Engineer: The target is bacterial glucosyl-3-phosphoglycerate synthase: MPAAGVAAIVPAKDEVPRVVSTVAALRSLPEVELVVVVDDGSSDDTAAWAAGAGALVVRHPTNLGKAAALQTGVERLAEEEQRRGVAPFVLLFADADLEGSAAELGRLCRPVLDGAADLAVANIPRSASSHGAGRVVRLARGQIETMTGRRFEQPLNGMRAMTREAFGWASPLASGWGVEAAMLVDVVRAGGRVVEVPITLSHRATGTDLRGQLHRARQMRDVSRALVERRFRSA

The starting nanobody is: EVQLVESGGGLVQPGRSLTLSCAASGFTISGLLMGWYRQAPGKQRELVAAIRGSKTIYADSVKGRFTISRDNAKNSIYLQMNSLRPEDTALYYCAAFEGVDPGSLYWGQGTQVTVSS

This is the structural model for those sequences.
Amino acid sequence: MPAAGVAAIVPAKDEVPRVVSTVAALRSLPEVELVVVVDDGSSDDTAAWAAGAGALVVRHPTNLGKAAALQTGVERLAEEEQRRGVAPFVLLFADADLEGSAAELGRLCRPVLDGAADLAVANIPRSASSHGAGRVVRLARGQIETMTGRRFEQPLNGMRAMTREAFGWASPLASGWGVEAAMLVDVVRAGGRVVEVPITLSHRATGTDLRGQLHRARQMRDVSRALVERRFRSA
Amino acid sequence: EVQLVESGGGLVQPGRSLTLSCAASGFTISGLLMGWYRQAPGKQRELVAAIRGSKTIYADSVKGRFTISRDNAKNSIYLQMNSLRPEDTALYYCAAFEGVDPGSLYWGQGTQVTVSS
């Protein structure tokens, strides 16, 4: 049975100024039938504004992290599919801060909707001024290649489209910032087809300030933990 | 009975101004997210402007030209539309949001704004 369409799952925390335009841009995509925002313990009015923009909204009472937010979003979507009596949607995972750039994500959905891939990962062209992917990305590339035989350019990119079956292969999701890396390992090991799709995000900035350094340290910890877990799962 | 009633639409020439009003009855708007939305033929309904407390958000296409405001004493919101353009032609809706559930969002019937020579 063909999928009912695409449902976007958008984890969000403290994104009032940007969540409205992100939801609007996702809703403008002809492939996207609905947008689910998971408000992961925001202290501002993120949930109210996301609902005002036309999203289905689920709230966590506290910040439970990205893996929990993705799981909650898919569970809410499953309830909605049952209510509507439709086949499961293809999932599109999108960050809450994309604003108008979210309209560029339609290209991710196509290979999955056409049955050419089970998981599509965004590949955002890097500028010459970038130092490439940094240490966490290089770790993830090498470890994923060792474990699966596959090399991915942007294994930590959170913008992805996937089938519901592939989401099942990746469950239970890894904790925290390890979700993306572990998902690639799980889908490839299950025999799933993974493609990287070039996407242009002209409005998203990537900074390297002090907060960025703390974020990378937490990301390294979580990615390392997730990959170690997956390594021993297969052993 | 919960109602939102829009008024103030009409036919105007490009460059002119119009003020839309939305009066709420059956509930109190103070503290709620309130918004103006529009739908042109063949397009999805889109957010134009929204207000909660002192915070406002505008669609990029209307920033600097439109102003949303609220009068709690009259239980109403307004949209001041300046420098109108033909692409602002649409049916304009008022909406109120009492919670996050789908049944918590109330819509008015809409008021038509047509901008043409």
């Amino acid at each position: 049975m063909p999928a009912a369409g695409v449902a976007a799952i958008v984890p969000a925390k403290d994104e009032v100024p940007r969540v409205v335009s992100t939801v609007a841009a996702l809703r403008s995509l002809p492939e996207v039938e609905l947008v689910v925002v998971v408000d992961d313990g925001s202290s501002d009015d993120t949930a109210a504004w996301a609902a005002g923009a036309g999203a289905l909204v689920v709230r966590h009472p506290t910040n439970l992290g990205k893996a929990a937010a993705l799981q909650t979003g898919v569970e809410r979507l499953a309830e909605e599919e049952q209510r509507r009596g439709v086949a499961p949607f293809v999932l599109l995972f999108a960050d809450a801060d994309l604003e108008g750039s979210a309209a560029e994500l339609g290209r991710l959905c196509r290979p999955v909707l056409d049955g050419a891939a089970d998981l599509a990962v965004a590949n955002i062209p890097r500028s010459a001024s970038s130092h490439g992917a940094g240490r966490v990305v290089r770790l993830a590339r090498g470890q994923i290649e060792t474990m699966t035989g596959r090399r991915f350019e942007q294994p930590l990119n959170g913008m992805r489209a996937m089938t519901r079956e592939a989401f099942g292969w990746a469950s239970p999701l890894a904790s925290g910032w390890g979700v993306e890396a572990a998902m690639l390992v799980d889908v490839v090991r299950a025999g799933g087809r993974v493609v990287e799709v070039p996407i242009t995000l002209s409005h998203r900035a990537t900074g390297t300030d002090l907060r960025g350094q703390l974020h990378r340290a937490r990301q390294m910890r979580d990615v390392s933990r997730a990959l170690v877990e997956r390594r021993f799962r297969s052993a | 009975e919960v109602q939102l009633v829009e008024s103030g639409g009409g036919l105007v020439q490009p460059g002119r101004s119009l003020t839309l009003s939305c009066a709420a009855s059956g509930f109190t708007i103070s503290g709620l997210l309130m918004g103006w939305y529009r739908q042109a033929p063949g397009k999805q309904r889109e957010l134009v402007a929204a207000i909660r407390g002192s915070k406002t958000i505008y669609a990029d296409s209307v920033k600097g030209r439109f102003t949303i405001s609220r009068d709690n004493a009259k239980n109403s919101i307004y949209l001041q539309m300046n420098s109108l353009r033909p692409e602002d032609t649409a049916l304009y809706y008022c909406a109120a949001f009492e919670g996050v559930d789908p049944g918590s969002l109330y819509w008015g019937q809409g008021t038509q704004v047509t901008v043409s020579s």

Analyst: Every structure and effect on binding here is a computed prediction, not a measurement.

Engineer: Numbering each chain sequentially, is the binder edit Phe97 to Tyr likely to harm binding?

Analyst: Yes, it is predicted to be harmful. Phe97, in the CDR3 loop, rests against the target's helical Ala51, and the variant cannot be placed confidently. The added hydroxyl may suit that nonpolar contact poorly.

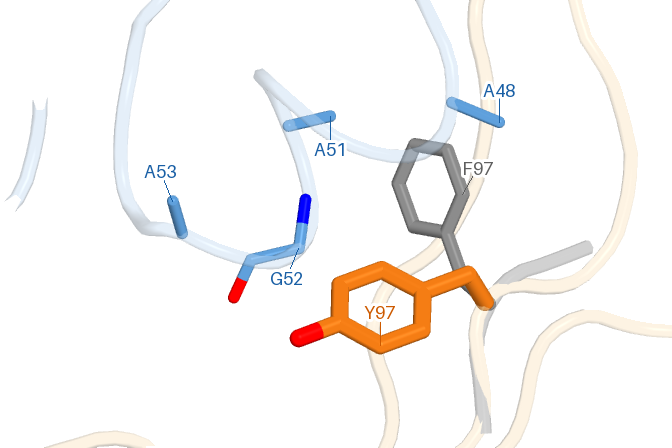
Phe97 to Tyr, overlaid on the earlier pose, with the old side chain gray, the new orange, and target residues including Ala51 and Gly52 blue. Each close-up shows one of several predicted models, with close polar atoms joined by dashes; a bond that most other predictions lack is treated as absent in the text.

Engineer: Judge Ser54 to Asp with Ile57 to Leu, both in CDR2: does binding drop?

Analyst: Yes, predicted binding drops. Ser54 has no steady contact, while Ile57 lies against target Val20 and Trp49. The pose becomes uncertain, and this round cannot separate the edits.

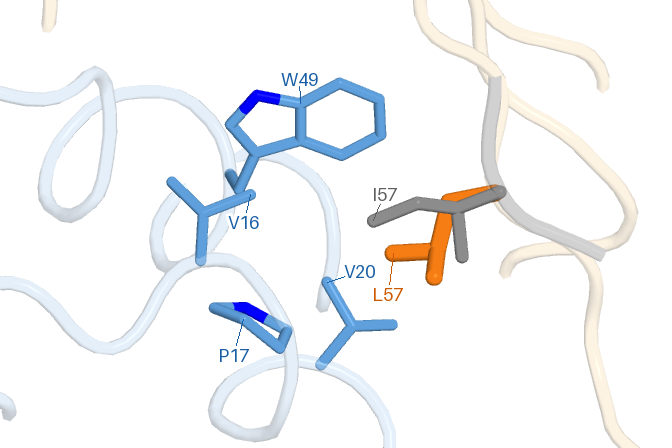
Ile57 to Leu near target Val20 and Trp49.

Engineer: Would Lys55 to Leu bind better or worse?

Analyst: Worse, by prediction. Lys55, in CDR2, only grazes target Trp49, which does little to explain why leucine leaves no reliable pose.

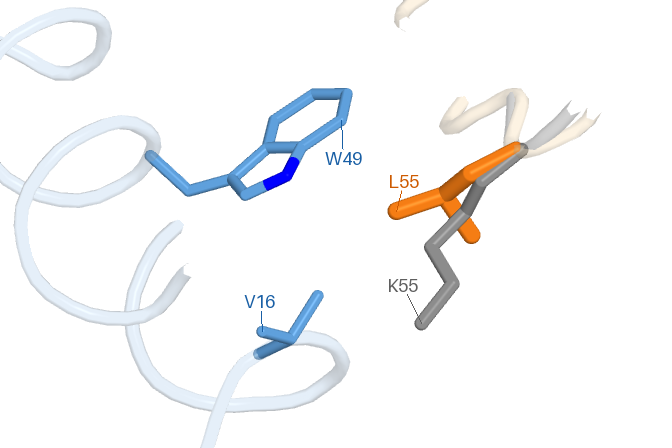
Lys55 to Leu, overlaid on the earlier pose, near target Val16 and Trp49.

Engineer: Is Ile57 to Leu alone likely to be harmful?

Analyst: Yes, harm is predicted, again with an uncertain pose. Leucine is the same size but branches differently, so shape probably matters against target Val20 and Trp49. The starting sequence remains the working design.

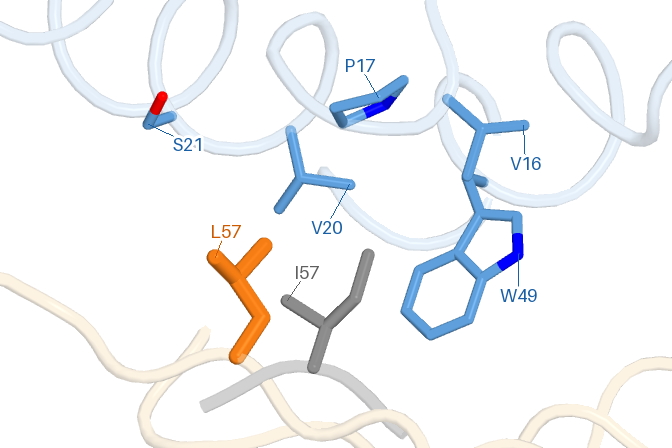
Ile57 to Leu beside target Val16, Val20 and Trp49.

Engineer: Does binding drop with Arg52 to Lys and Lys55 to Arg?

Analyst: No, it is predicted to climb. In CDR2, Lys52 keeps the salt bridge to target Asp45 and the contact with Trp49. The pose shifts, and Arg55 lies against target Val16 and Trp49. Its flat guanidinium group may suit the aromatic ring, though neither edit is isolated. Both enter the working design.

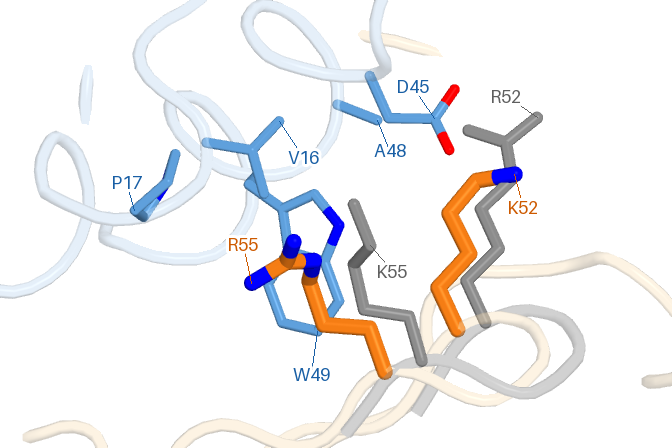
Arg52 to Lys and Lys55 to Arg near target Val16, Asp45 and Trp49.

Engineer: Would Leu33 to Tyr bind better or worse than that design?

Analyst: Far worse, in the prediction. Leu33, in CDR1, sits against target Trp49, and tyrosine gives no dependable pose. Its larger ring may crowd the target helix.

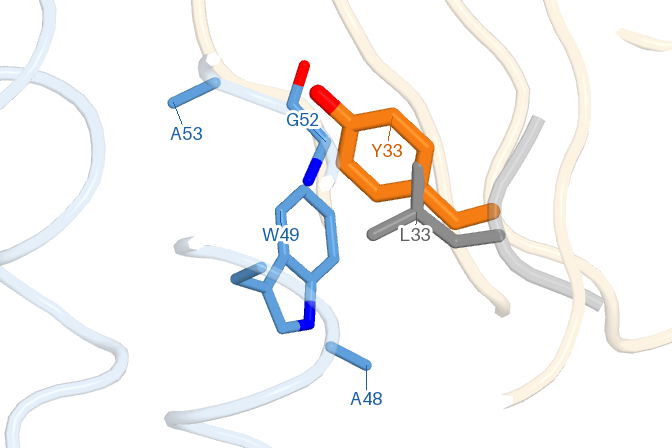
Leu33 to Tyr near target Ala48, Trp49 and Gly52.

Engineer: Is Arg55 to Leu with Val100 to Phe likely to hurt?

Analyst: Yes, a large loss is predicted, with no clear placement. Arg55 covers target Val16 and Trp49, while Val100, in CDR3, nestles among target Ala47, Ala51 and Val57. Phenylalanine may be too bulky there, but leucine at 55 has already fared poorly alone.

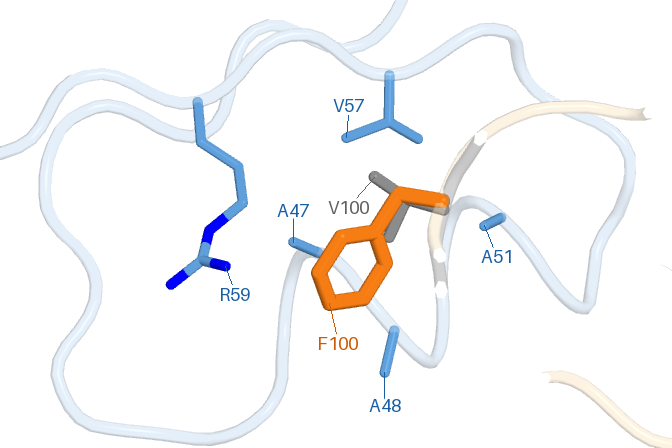
Val100 to Phe near target Ala47, Ala51 and Val57.

Engineer: Judge Leu33 to Lys with Arg55 to Val: does binding drop?

Analyst: Yes, predicted binding falls sharply, and the pose is unresolved. Both original residues contact target Trp49. Lysine puts a charge into a hydrophobic contact and valine lacks arginine's reach, so either could be responsible.

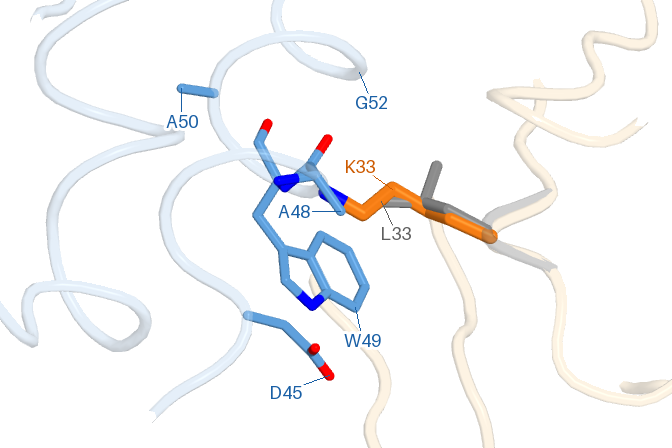
Leu33 to Lys, overlaid on the earlier pose, near target Asp45, Ala48 and Trp49.

Engineer: Would Arg55 to Lys with Ile57 to Leu be better or worse?

Analyst: Worse, as modelled, with no trustworthy pose. The original pair covers target Val16, Val20 and Trp49. Lysine keeps the charge, and leucine at 57 is already unfavorable alone, so lysine's share is unclear.

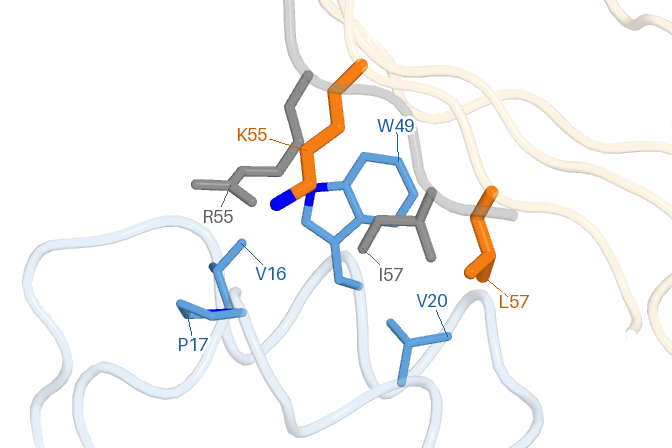
Arg55 to Lys and Ile57 to Leu near target Val16, Val20 and Trp49.

Engineer: Is Ile57 to Met likely to be harmful?

Analyst: No, it is predicted to help greatly. Methionine keeps the contacts with target Val20 and Trp49 and adds Val16 and Pro17. Its longer, unbranched chain probably follows this hydrophobic surface better than isoleucine or leucine can. Met57 joins the working design.

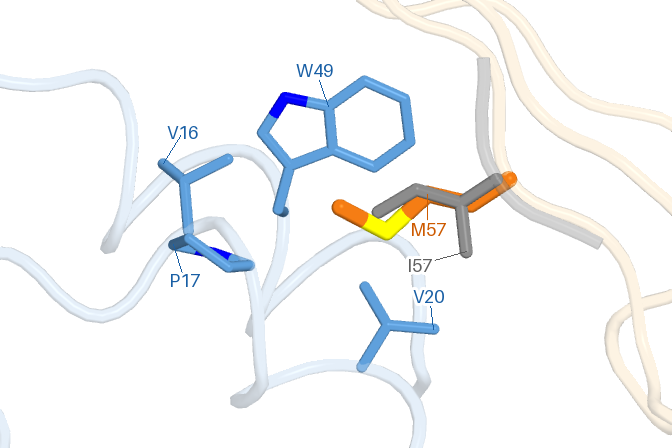
Ile57 to Met near target Val16, Pro17, Val20 and Trp49.

Engineer: Does binding drop with Ile51 to Val and Phe97 to Ala?

Analyst: Yes, computed binding drops steeply. Binder position 51, in CDR2, only brushes target Trp49 either way. Ala97 loses the ring's contacts with target Ala51 and Gly52, and binder Val100 also loses target Ala51. The missing ring is the likelier cause, though it is not isolated.

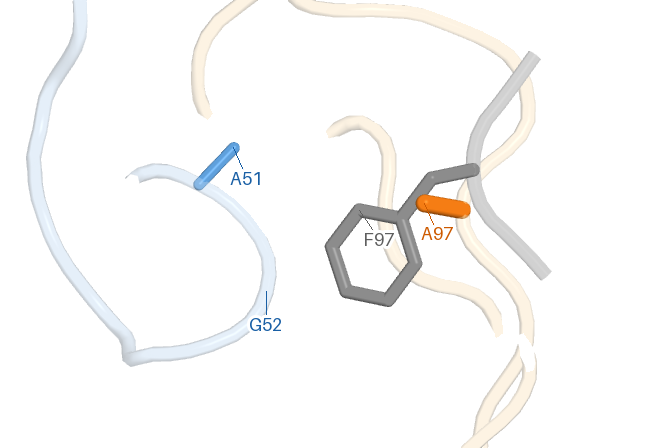
Phe97 to Ala near target Ala51 and Gly52.

Engineer: Would Ala50 to Val with Thr56 to Tyr bind better or worse?

Analyst: It is expected to bind worse. In CDR2, position 50 still presses on target Trp49 and position 56 still skims it, but binder Lys52 loses contact with target Ala48. Added bulk at either position may nudge the loop.

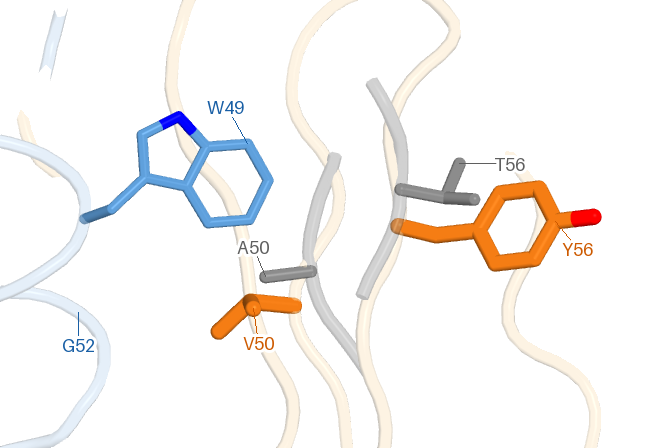
Ala50 to Val and Thr56 to Tyr near target Trp49 and Gly52.

Engineer: Is Met34 to Thr with Leu105 to Ile likely to do harm?

Analyst: No, a benefit is predicted. Neither position 34 in CDR1 nor 105 in CDR3 touches the target steadily, before or after, so the contacts do not explain the gain. Both edits are carried forward.

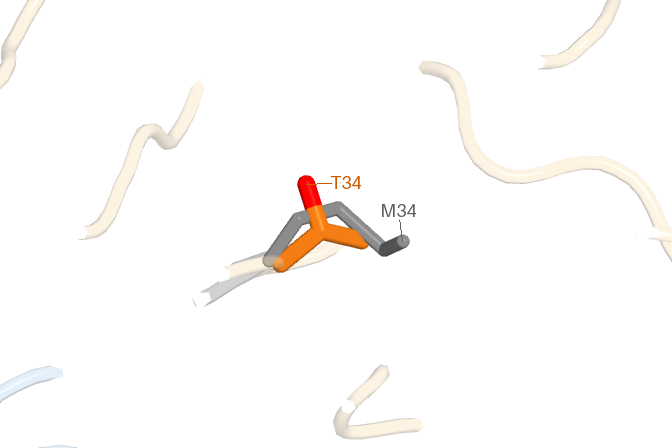
Met34 to Thr, with no target residue close enough to draw.

Engineer: Judge Ile51 to Tyr with Phe97 to Val: does binding drop?

Analyst: Yes, the predicted drop is large, and placement becomes uncertain. Ile51 hardly reaches target Trp49, whereas Phe97 covers target Ala51 and Gly52. Valine may be too short for that patch, or tyrosine may distort CDR2.

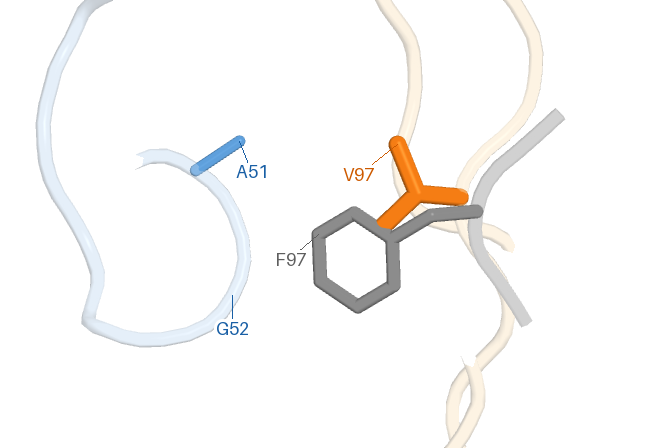
Phe97 to Val, overlaid on the earlier pose, near target Ala51 and Gly52.

Engineer: Would Lys52 to Arg with Pro102 to Phe be better or worse than the working design?

Analyst: Worse, by prediction. Arg52 keeps the salt bridge to target Asp45. In CDR3, Pro102 only grazes target Leu56, while Phe102 meets Ala47, Ala48 and Ala51. Binder Leu47 and Asp101 also gain target Ala53 and Val57, respectively. However, binder Arg55 loses target Val16, and Val100 loses target Ala47 and Ala51. The new contacts may displace better ones.

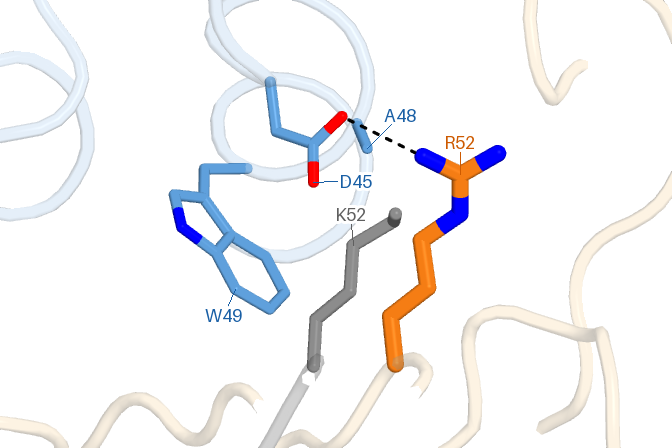
Lys52 to Arg near target Asp45, Ala48 and Trp49.

Engineer: Is Arg55 to Trp with Thr56 to Ile likely to be harmful?

Analyst: Yes, harm is expected. Trp55 still meets target Val16 and Trp49, while Ile56 gives up a faint touch on Trp49. Those contacts explain little, though losing arginine's charge or flexibility may matter.

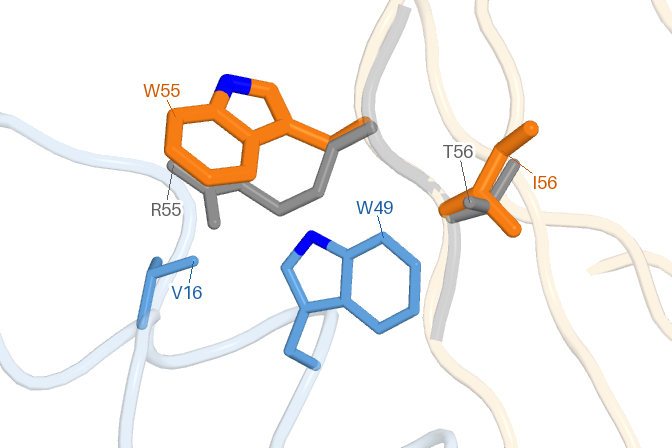
Arg55 to Trp and Thr56 to Ile near target Val16 and Trp49.

Engineer: Does binding drop with Thr56 to Arg?

Analyst: No, predicted binding holds about steady. Arginine makes no stable contact, so threonine's brush with target Trp49 seems dispensable. The working design keeps Thr56.

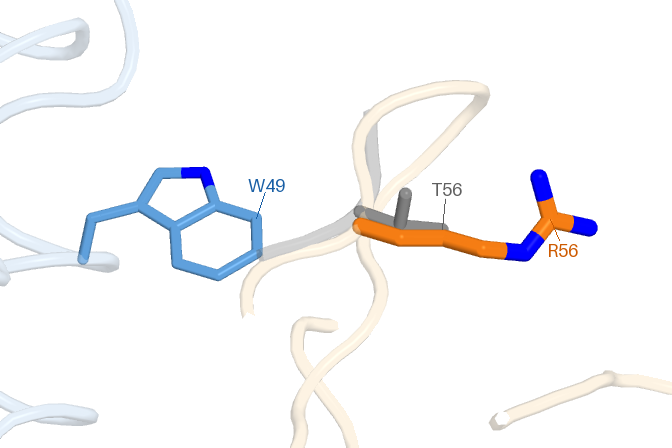
Thr56 to Arg near target Trp49.

Engineer: Which design is best overall?

Analyst: The one carrying Met34 to Thr, Arg52 to Lys, Lys55 to Arg, Ile57 to Met and Leu105 to Ile. It has a confidently modelled interface and is predicted to bind far better than the start: EVQLVESGGGLVQPGRSLTLSCAASGFTISGLLTGWYRQAPGKQRELVAAIKGSRTMYADSVKGRFTISRDNAKNSIYLQMNSLRPEDTALYYCAAFEGVDPGSIYWGQGTQVTVSS

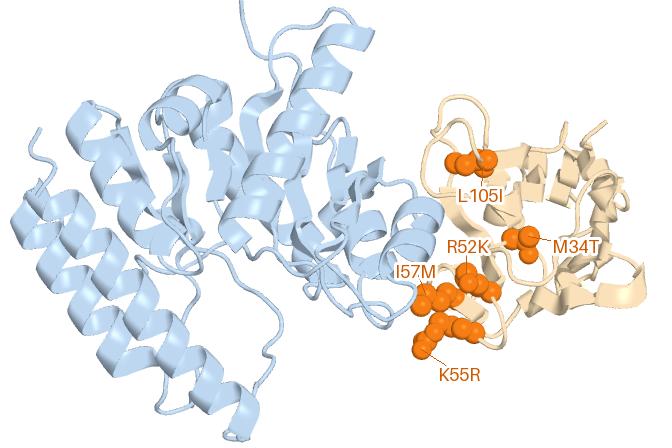
The final complex, target pale blue and binder pale orange, with side chains that differ from the start as orange spheres.

Engineer: What does this target want from a binder?

Analyst: The predictions favor surrounding target Trp49 with the binder's aliphatic Leu33, small Ala50, and long Lys52, Arg55 and Met57. Flexible, hydrophobic methionine has the clearest individual support and also reaches target Val16 and Val20. Lys52 and Arg55 are favored as a pair, with lysine's positive charge meeting target Asp45.

Along the same target helix, they favor binder Phe97's nonpolar ring over Ala51 and Gly52, and compact binder Val100 against Ala47, Ala51 and the neighboring strand's Val57. The binder framework adds hydrogen bonds, from Tyr37 to target Gly52's backbone and from Gln44 and the Arg45 backbone to target Arg27, though no edit probes these.

The predictions argue against tyrosine at binder positions 33 or 97 and leucine at 55 or 57. With less certainty, because the edits come paired, they also disfavor shrinking Phe97, enlarging Ala50 or Val100, charging position 33, and replacing Arg55.